Mutations in a minibinder designed against Clostridium CTC_01059

The target is CTC_01059, a UPF0342 protein from Clostridium. The site is largely helical, with a cluster of tyrosines on one stretch and a mixture of hydrophobic and charged side chains on another.

Target sequence: MNLYDKAHELARVLKDCPEVVELRNTSVKMKENEDNLKMLKDFRQLQYEAYYEQLNNEKISEETETKLNKLGSIIAMNKTVSNYLEAESRFAVIWEDLIKILNEAVDVDLSFESKK

Starting binder sequence: SLARRLRRLFLRLALRGVASDDEDLPPGPTDRVLAEGFVRYVADRRAAAGEPPLSDDEIDRLAIRFVRLRRRNYREAVAALQ

In silico complex, binder last:
């Protein structure tokens, strides 16, 4: 059995799976309108601000949370941006599942570190 | 480059999965892109505040903390909808 033949078969299946197809299609649609790209960029900046606050203060400020909720509501009414974000989330799940399968098959501790 | 550094970091984490104290899965391509954006966001804030640049170790730790927090937030959000 050739490992790389099987890896290419997996890649071929992945390329055409609904989650990847949808991610690809929604990404193309996103690029067609600069206003949508700016909306996504603004949303990401607010998310980064929220993560920064959580990492430093263990909670998101009320101001940041209000901004996220407001922009999130606007995004929910924008099908192009919301479809992309949903597709991105679904793809993340598929990827996590694939990596979990591969990690379980390898099952080797290369760090040689004990848990203490 | 930052993108290359994070790609290498996340590959190492994927190979070490069993040795981790966390239940978190290894980061994926989306996690890497978003972690890169977050690290740049933090770097920009530090520069604006006149703080020193992030060291390589700080970059690695920040990227890992970001991915873990992002996944924790997803789990909590799902639980709240139930």
């Amino acid at each position: 059995m050739n490992l790389y033949d099987k890896a290419h078969e997996l890649a071929r299946v992945l390329k055409d799976c609904p989650e990847v197809v949808e991610l690809r299609n929604t990404s193309v649609k996103m690029k067609e309108n600069e206003d949508n790209l700016k909306m996504l960029k603004d949303f990401r900046q607010l998310q980064y601000e929220a993560y920064y606050e959580q990492l430093n203060n263990e909670k998101i400020s009320e101001e940041t949370e209000t901004k996220l909720n407001k922009l999130g509501s606007i995004i929910a009414m924008n099908k192009t941006v919301s479809n992309y974000l949903e597709a991105e989330s679904r793809f993340a799940v598929i990827w996590e599942d694939l990596i979990k399968i591969l990690n379980e098959a390898v099952d080797v501790d290369l760090s040689f570190e004990s848990k203490k | 480059s930052l993108a290359r550094r994070l790609r290498r970091l996340f590959l190492r984490l994927a190979l070490r999965g069993v040795a981790s104290d966390d239940e978190d899965l290894p980061p994926g391509p989306t996690d890497r892109v978003l972690a890169e954006g977050f690290v740049r966001y933090v770097a920009d804030r530090r520069a604006a505040a006149g703080e020193p640049p992030l060291s390589d170790d700080e970059i690695d730790r920040l990227a890992i903390r970001f991915v873990r927090l992002r996944r924790r937030n997803y789990r909590e959000a799902v639980a709240a909808l139930q």

The binder has 82 residues and three helices. Its helices 2 and 3 meet target Tyr48, Tyr51 and Tyr52, while the start of helix 2 and the preceding loop lie against target Glu88, Trp95, Glu96 and Ile99. All structures are computed, and every effect on binding is a model's judgment of the predicted interface, not a measurement. Mutations are always in the binder. Each mutant is made from, and compared with, the best design so far, called the working design.

1. Leu15 to Val, Asp21 to Glu, Val42 to Leu and Arg45 to Pro give a poorer predicted binder. Leu42 still rests on target Tyr52, but binder positions 41 and 45 lose that ring, and position 21 leaves target Lys115. Proline may distort helix 2, outweighing a new contact between Val15 and target Leu110.

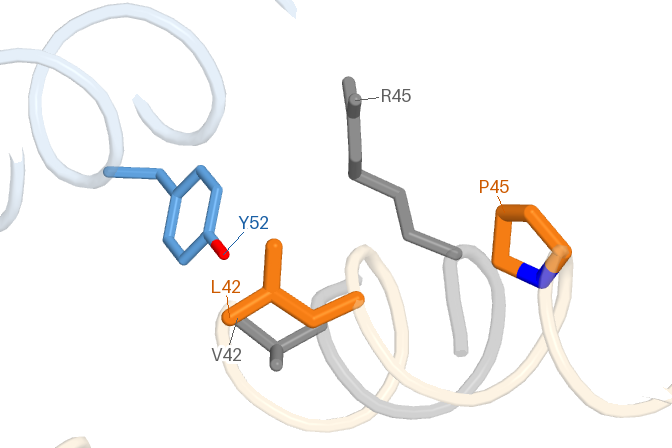
Val42 to Leu and Arg45 to Pro beside target Tyr52, with old side chains gray, new ones orange and target residues blue. The close-ups each come from a single predicted structure, whose polar contacts are dashed; only those that persist from model to model count as bonds in the text.

2. With Ala14 to Val and Tyr41 to Gly, the design ranks far worse. The model cannot place it reliably. Glycine removes the ring that lay against target Tyr48, Glu49 and Tyr52 and may loosen helix 2, while valine could disturb the Ala14 backbone hydrogen bond to target Asn103.

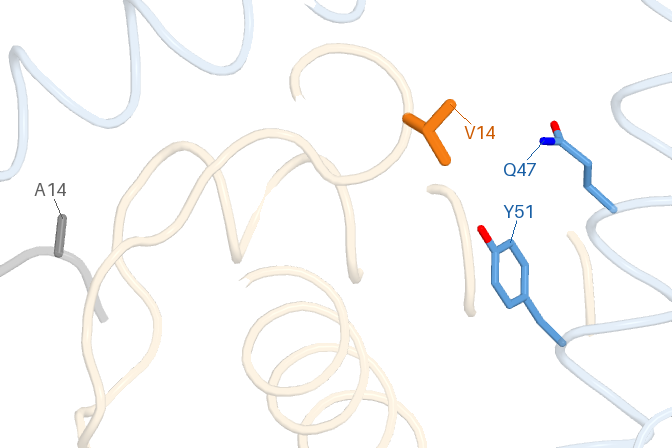
Ala14 to Val, laid onto the working design's pose, with target Gln47 and Tyr51.

3. Ala19 to Ser, Pro29 to Val, Phe38 to Arg and Leu69 to Arg are predicted to weaken binding greatly. No dependable complex emerges. Binder Phe38 and Leu69 both covered target Tyr51 and Leu55, a surface where burying charge is probably costly.

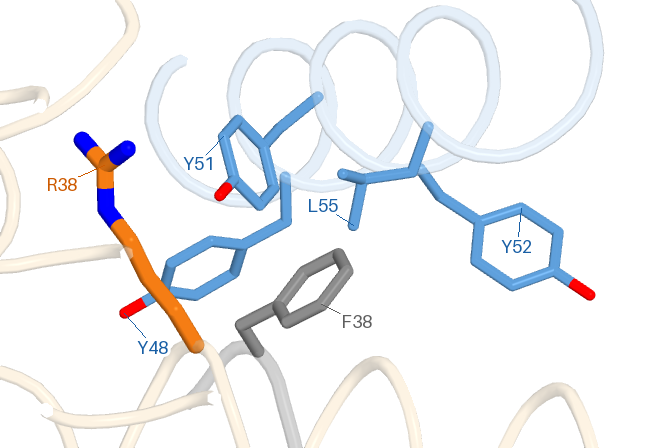
Phe38 to Arg with target Tyr48, Tyr51, Tyr52 and Leu55.

4. The mutant combining Leu34 to Tyr, Tyr41 to Ala, Phe66 to His and Val78 to Ala scores far below the working design. Its placement is uncertain. Binder Leu34, Tyr41 and Phe66 all met target Tyr48, so the fit around that ring plausibly suffers.

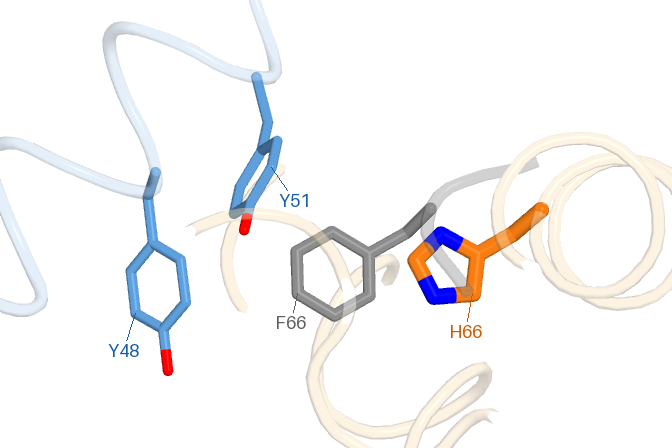
Phe66 to His, laid onto the working design's pose, with target Tyr48 and Tyr51.

5. Gly28 to Lys, Phe38 to Ile and Arg71 to Ala make a much poorer predicted binder. Its binding mode is unresolved. Isoleucine lacks the flat face that Phe38 offered the target tyrosines, and alanine cannot keep the Arg71 salt bridge to target Glu96; either could matter.

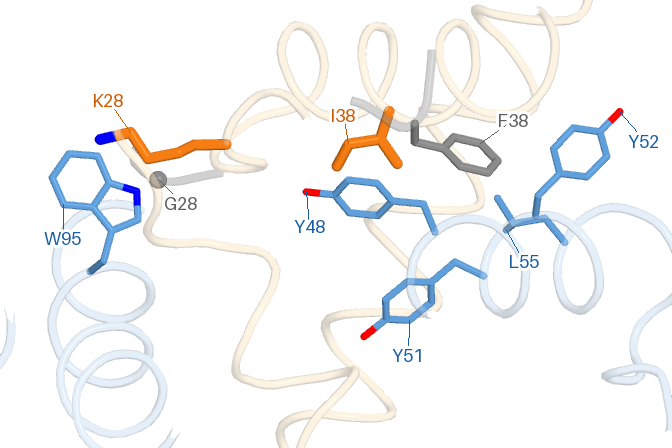
Phe38 to Ile and Gly28 to Lys with target Tyr48, Tyr51, Tyr52, Leu55 and Trp95.

6. Leu34 to Arg, Phe38 to Glu and Leu69 to Phe together rank far worse. The new contacts cannot be trusted, but the old ones suggest that Arg34 would face the like charge of target Arg44, and that Glu38 would bury a carboxylate among the target tyrosines.

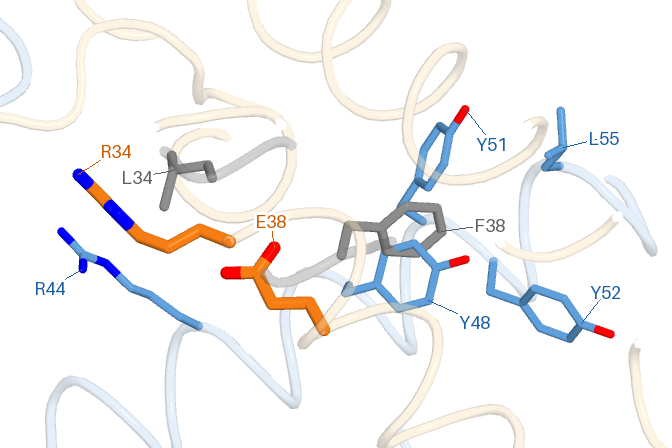
Phe38 to Glu and Leu34 to Arg with target Arg44, Tyr48, Tyr51, Tyr52 and Leu55.

7. Leu25 to Phe, Leu34 to Glu, Gly37 to Leu and Phe38 to Leu are predicted to weaken binding sharply. The binder shifts, forming salt bridges from Glu34 to target Arg44 and from Arg45 to target Glu49, while losing that from Arg71 to target Glu96. Leu38 keeps target Tyr48 but misses Tyr51, Tyr52 and Leu55. The new charge pairs apparently cannot offset these losses.

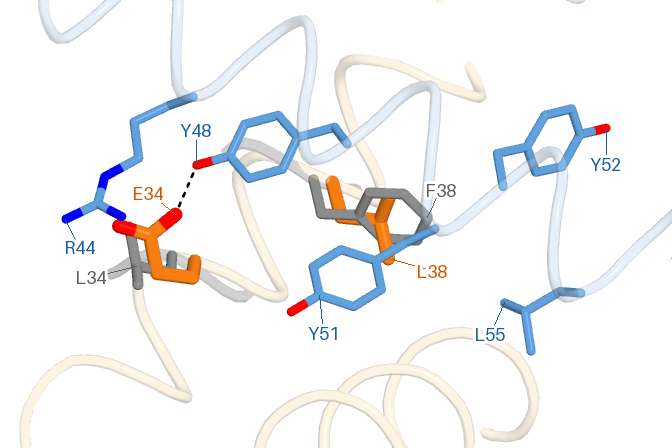
Phe38 to Leu and Leu34 to Glu with target Arg44, Tyr48, Tyr51, Tyr52 and Leu55.

8. With Asp21 to Glu, Phe38 to Lys and Asn73 to Thr, the mutant scores far below the working design. It has no well-defined position on the target. Charge again replaces the Phe38 ring, a likely cause, and the Asn73 hydrogen bond to target Gln54 may also be lost.

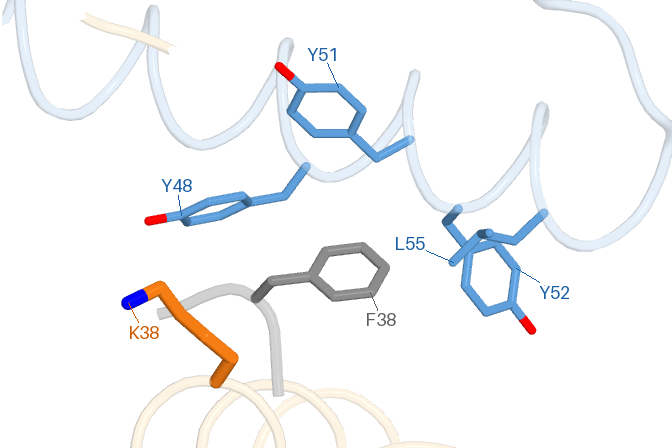
Phe38 to Lys, laid onto the working design's pose, with target Tyr48, Tyr51, Tyr52 and Leu55.

9. Pro26 to Trp and Asn73 to Leu leave predicted binding about unchanged. Trp26 keeps target Ile99, reaches target Asn103 and makes a backbone hydrogen bond to target Trp95. Position 73 trades its hydrogen bond to target Gln54 for contact with target Tyr51. Gains and losses may cancel, and neither mutation is kept.

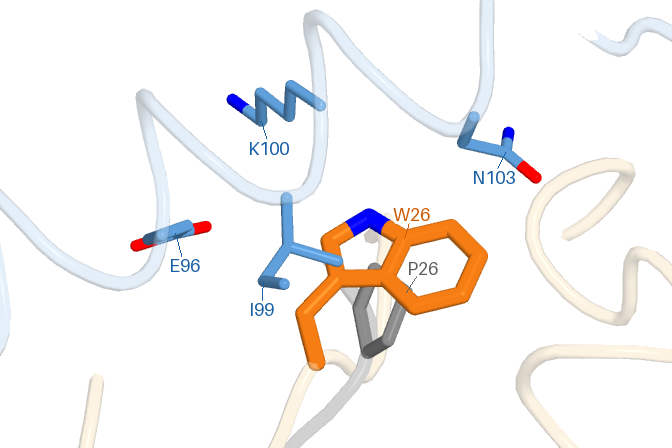
Pro26 to Trp with target Glu96, Ile99, Lys100 and Asn103.

10. Thr30 to Val, Leu34 to Gln, Arg70 to Phe and Asn73 to Asp yield a far poorer predicted binder. The original residues touched target Glu88, Arg44, Tyr48, Tyr51 and Gln54. Without a credible model of the complex, the loss cannot be traced to any one contact.

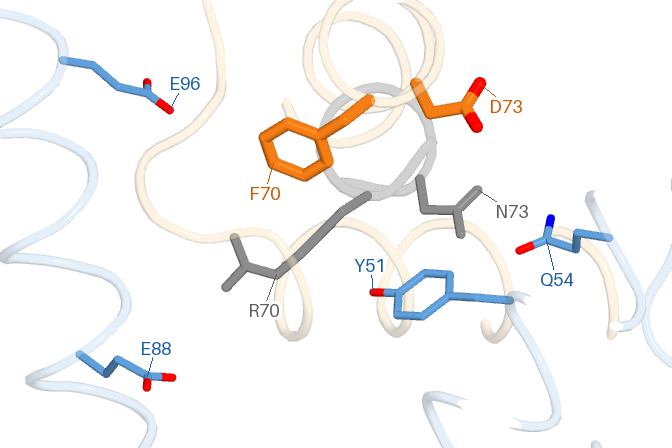
Arg70 to Phe and Asn73 to Asp, laid onto the working design's pose, with target Tyr51, Gln54, Glu88 and Glu96.

11. Phe38 to Leu paired with Phe66 to His ranks far worse. The model settles on no clear arrangement. Both phenylalanines lay against target Tyr48 and Tyr51, which a smaller aliphatic chain and a more polar ring probably cover less well.

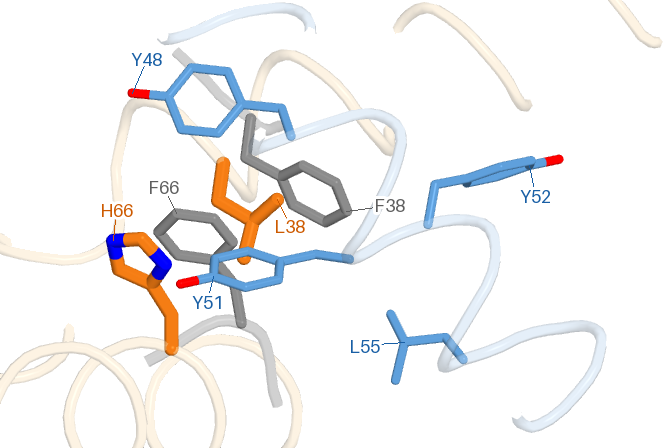
Phe38 to Leu and Phe66 to His with target Tyr48, Tyr51, Tyr52 and Leu55.

12. Ala19 to Arg, Gly37 to Phe and Phe38 to Ser are predicted to weaken binding severely. The geometry is again doubtful. Binder Gly37 only grazed target Tyr48, and a ring there, about 100 degrees around the helix, seems unable to stand in for Phe38.

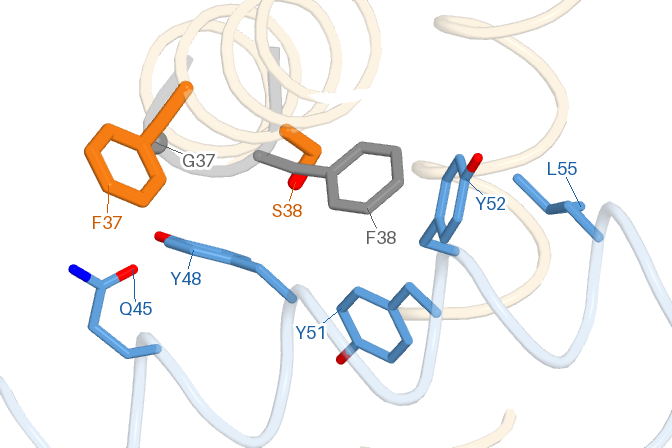
Phe38 to Ser and Gly37 to Phe with target Gln45, Tyr48, Tyr51, Tyr52 and Leu55.

13. Leu2 to Pro, Val18 to Asn and Thr30 to Val give a far better predicted binder, which becomes the working design. Thr30 touched only target Glu88; in a shifted pose, Val30 also reaches target Phe91 and Ala92. A methyl in place of a hydroxyl plausibly suits this nonpolar patch, although it did not rescue mutant 10. Binder positions 2 and 18 make no lasting target contact but could contribute indirectly.

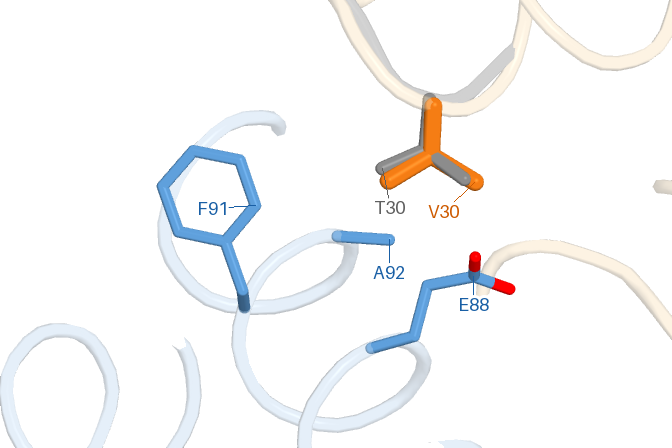
Thr30 to Val with target Glu88, Phe91 and Ala92.

14. Pro29 to Asp with Leu69 to Thr scores far below the working design. Pro29 sat against target Phe91 and Trp95, whereas Asp29 merely brushes the tryptophan. Thr69 retains target Tyr51 but not Gln54 or Leu55. The binder moves, and the loss of nonpolar contact likely outweighs a new salt bridge from Arg75 to target Glu96.

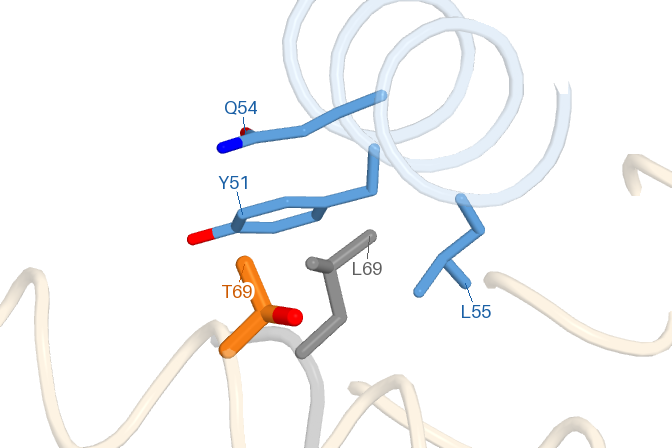
Leu69 to Thr with target Tyr51, Gln54 and Leu55.

15. With Leu9 to Tyr, Ser20 to Arg and Arg45 to Ile, the design ranks worse. Ile45 meets target Tyr52 as arginine did, and binder positions 9 and 20 still make no consistent target contact. The pose changes, but the contacts do not explain the decline.

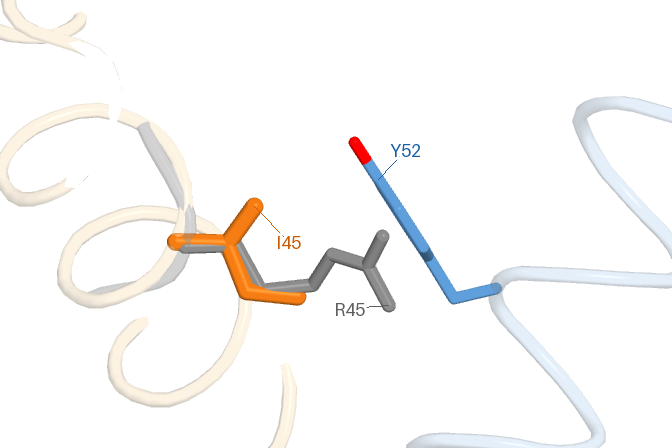
Arg45 to Ile with target Tyr52.

16. Asn73 to Asp and Tyr74 to Arg are predicted to strengthen binding, and both are carried forward. Tyr74 had no stable target partner, but as the binder repositions, Arg74 lies along target Ser89, Ala92 and Val93 and forms a salt bridge with target Glu96. Position 73 switches its hydrogen bond from target Gln54 to Tyr51. Arginine's long chain and charged tip seem well matched to this surface, though neither mutation is tested alone.

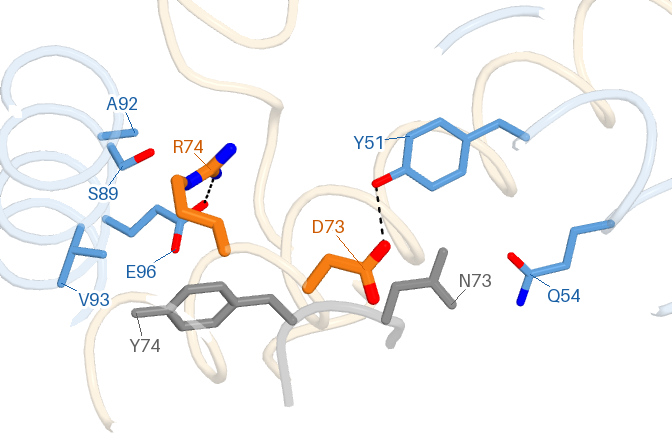
Tyr74 to Arg and Asn73 to Asp with target Tyr51, Gln54, Ser89, Ala92, Val93 and Glu96.

17. The mutant carrying Leu11 to Arg, Arg40 to Glu, Val67 to Ile and Arg70 to Leu scores above the working design and replaces it. Of these positions, only 70 contacts the target. Arg70 leaned on target Tyr51 but sat near the positive target Arg44, while Leu70 just skims target Gln47 and Tyr51. Relief of repulsion may explain the gain, as may renewed contacts from Pro26 to target Ile99 and Pro29 to target Phe91.

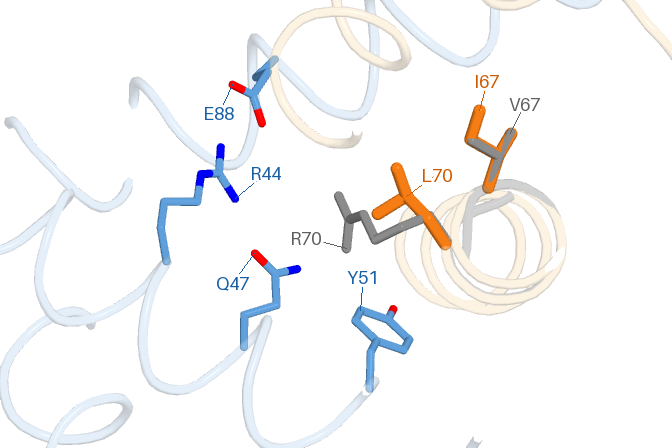
Arg70 to Leu and Val67 to Ile with target Arg44, Gln47, Tyr51 and Glu88.

18. Leu34 to Met, Arg71 to Tyr and Leu81 to Lys make a poorer predicted binder. Met34 stays on target Arg44 but loses the backbone hydrogen bond to target Tyr48. Tyr71 touches target Glu96 without the salt bridge, and Lys81 gives up leucine's contact with target Glu86 and Arg90. Any of these losses could contribute.

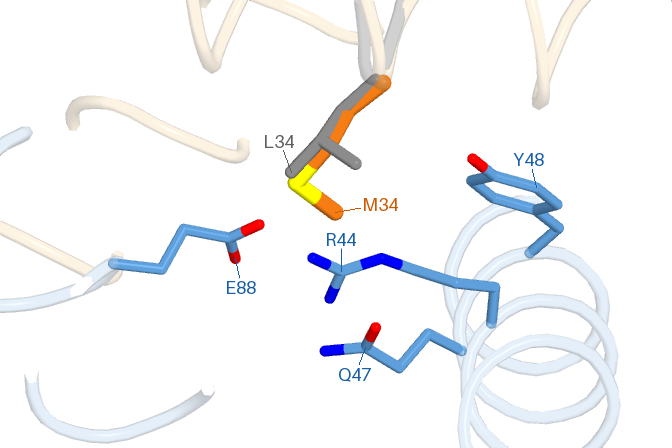
Leu34 to Met with target Arg44, Gln47, Tyr48 and Glu88.

19. Phe38 to Val, Phe66 to Val and Arg75 to Lys rank far worse. Val38 no longer reaches target Tyr52 or Leu55, Val66 loses target Tyr48 and Tyr51, and Lys75 lacks arginine's salt bridges to target Glu96 and Asp97. New contacts from binder helix 1 to target Leu110 and Glu113 apparently fail to compensate.

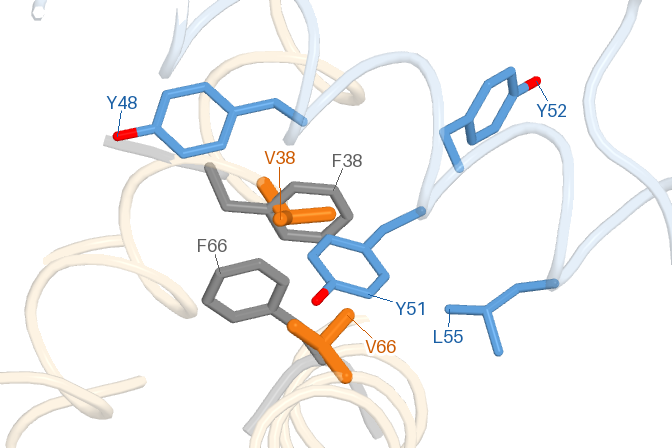
Phe38 to Val and Phe66 to Val with target Tyr48, Tyr51, Tyr52 and Leu55.

The best design overall is mutant 17, which also carries the mutations of mutants 13 and 16. It is a far better predicted binder than the starting design, and its interface is modelled with confidence.

Final binder sequence: SPARRLRRLFRRLALRGNASDDEDLPPGPVDRVLAEGFVEYVADRRAAAGEPPLSDDEIDRLAIRFIRLLRRDRREAVAALQ

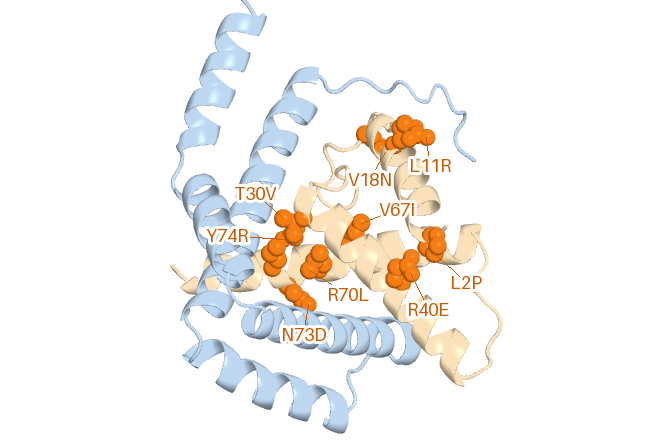
The final complex, with the target pale blue, the binder pale orange and side chains that differ from the start as orange spheres.

Because mutations always come in groups, the preferences at single positions are inferences. The predictions favor aromatic and nonpolar cover over target Tyr48, Tyr51, Tyr52 and Leu55, supplied by binder Phe38, Tyr41, Phe66 and Leu69, with Leu34 alongside. Every mutant that replaces Phe38 ranks far worse, even when the replacement is hydrophobic. Against target Phe91, Ala92 and Trp95, the predictions favor compact nonpolar residues such as binder Pro29 and Val30.

Around these patches, they favor arginines at binder positions 71, 74 and 75 facing the acidic surface at target Glu96 and Asp97, a hydrogen-bonding side chain at 73 for target Tyr51, and leucine at 81 against target Glu86 and Arg90. They disfavor shrinking or charging the side chains that cover the target's aromatic rings, placing positive charge near target Arg44, and putting proline or glycine in the later turns of binder helix 2. New salt bridges elsewhere are not predicted to make up for lost packing on the tyrosine cluster.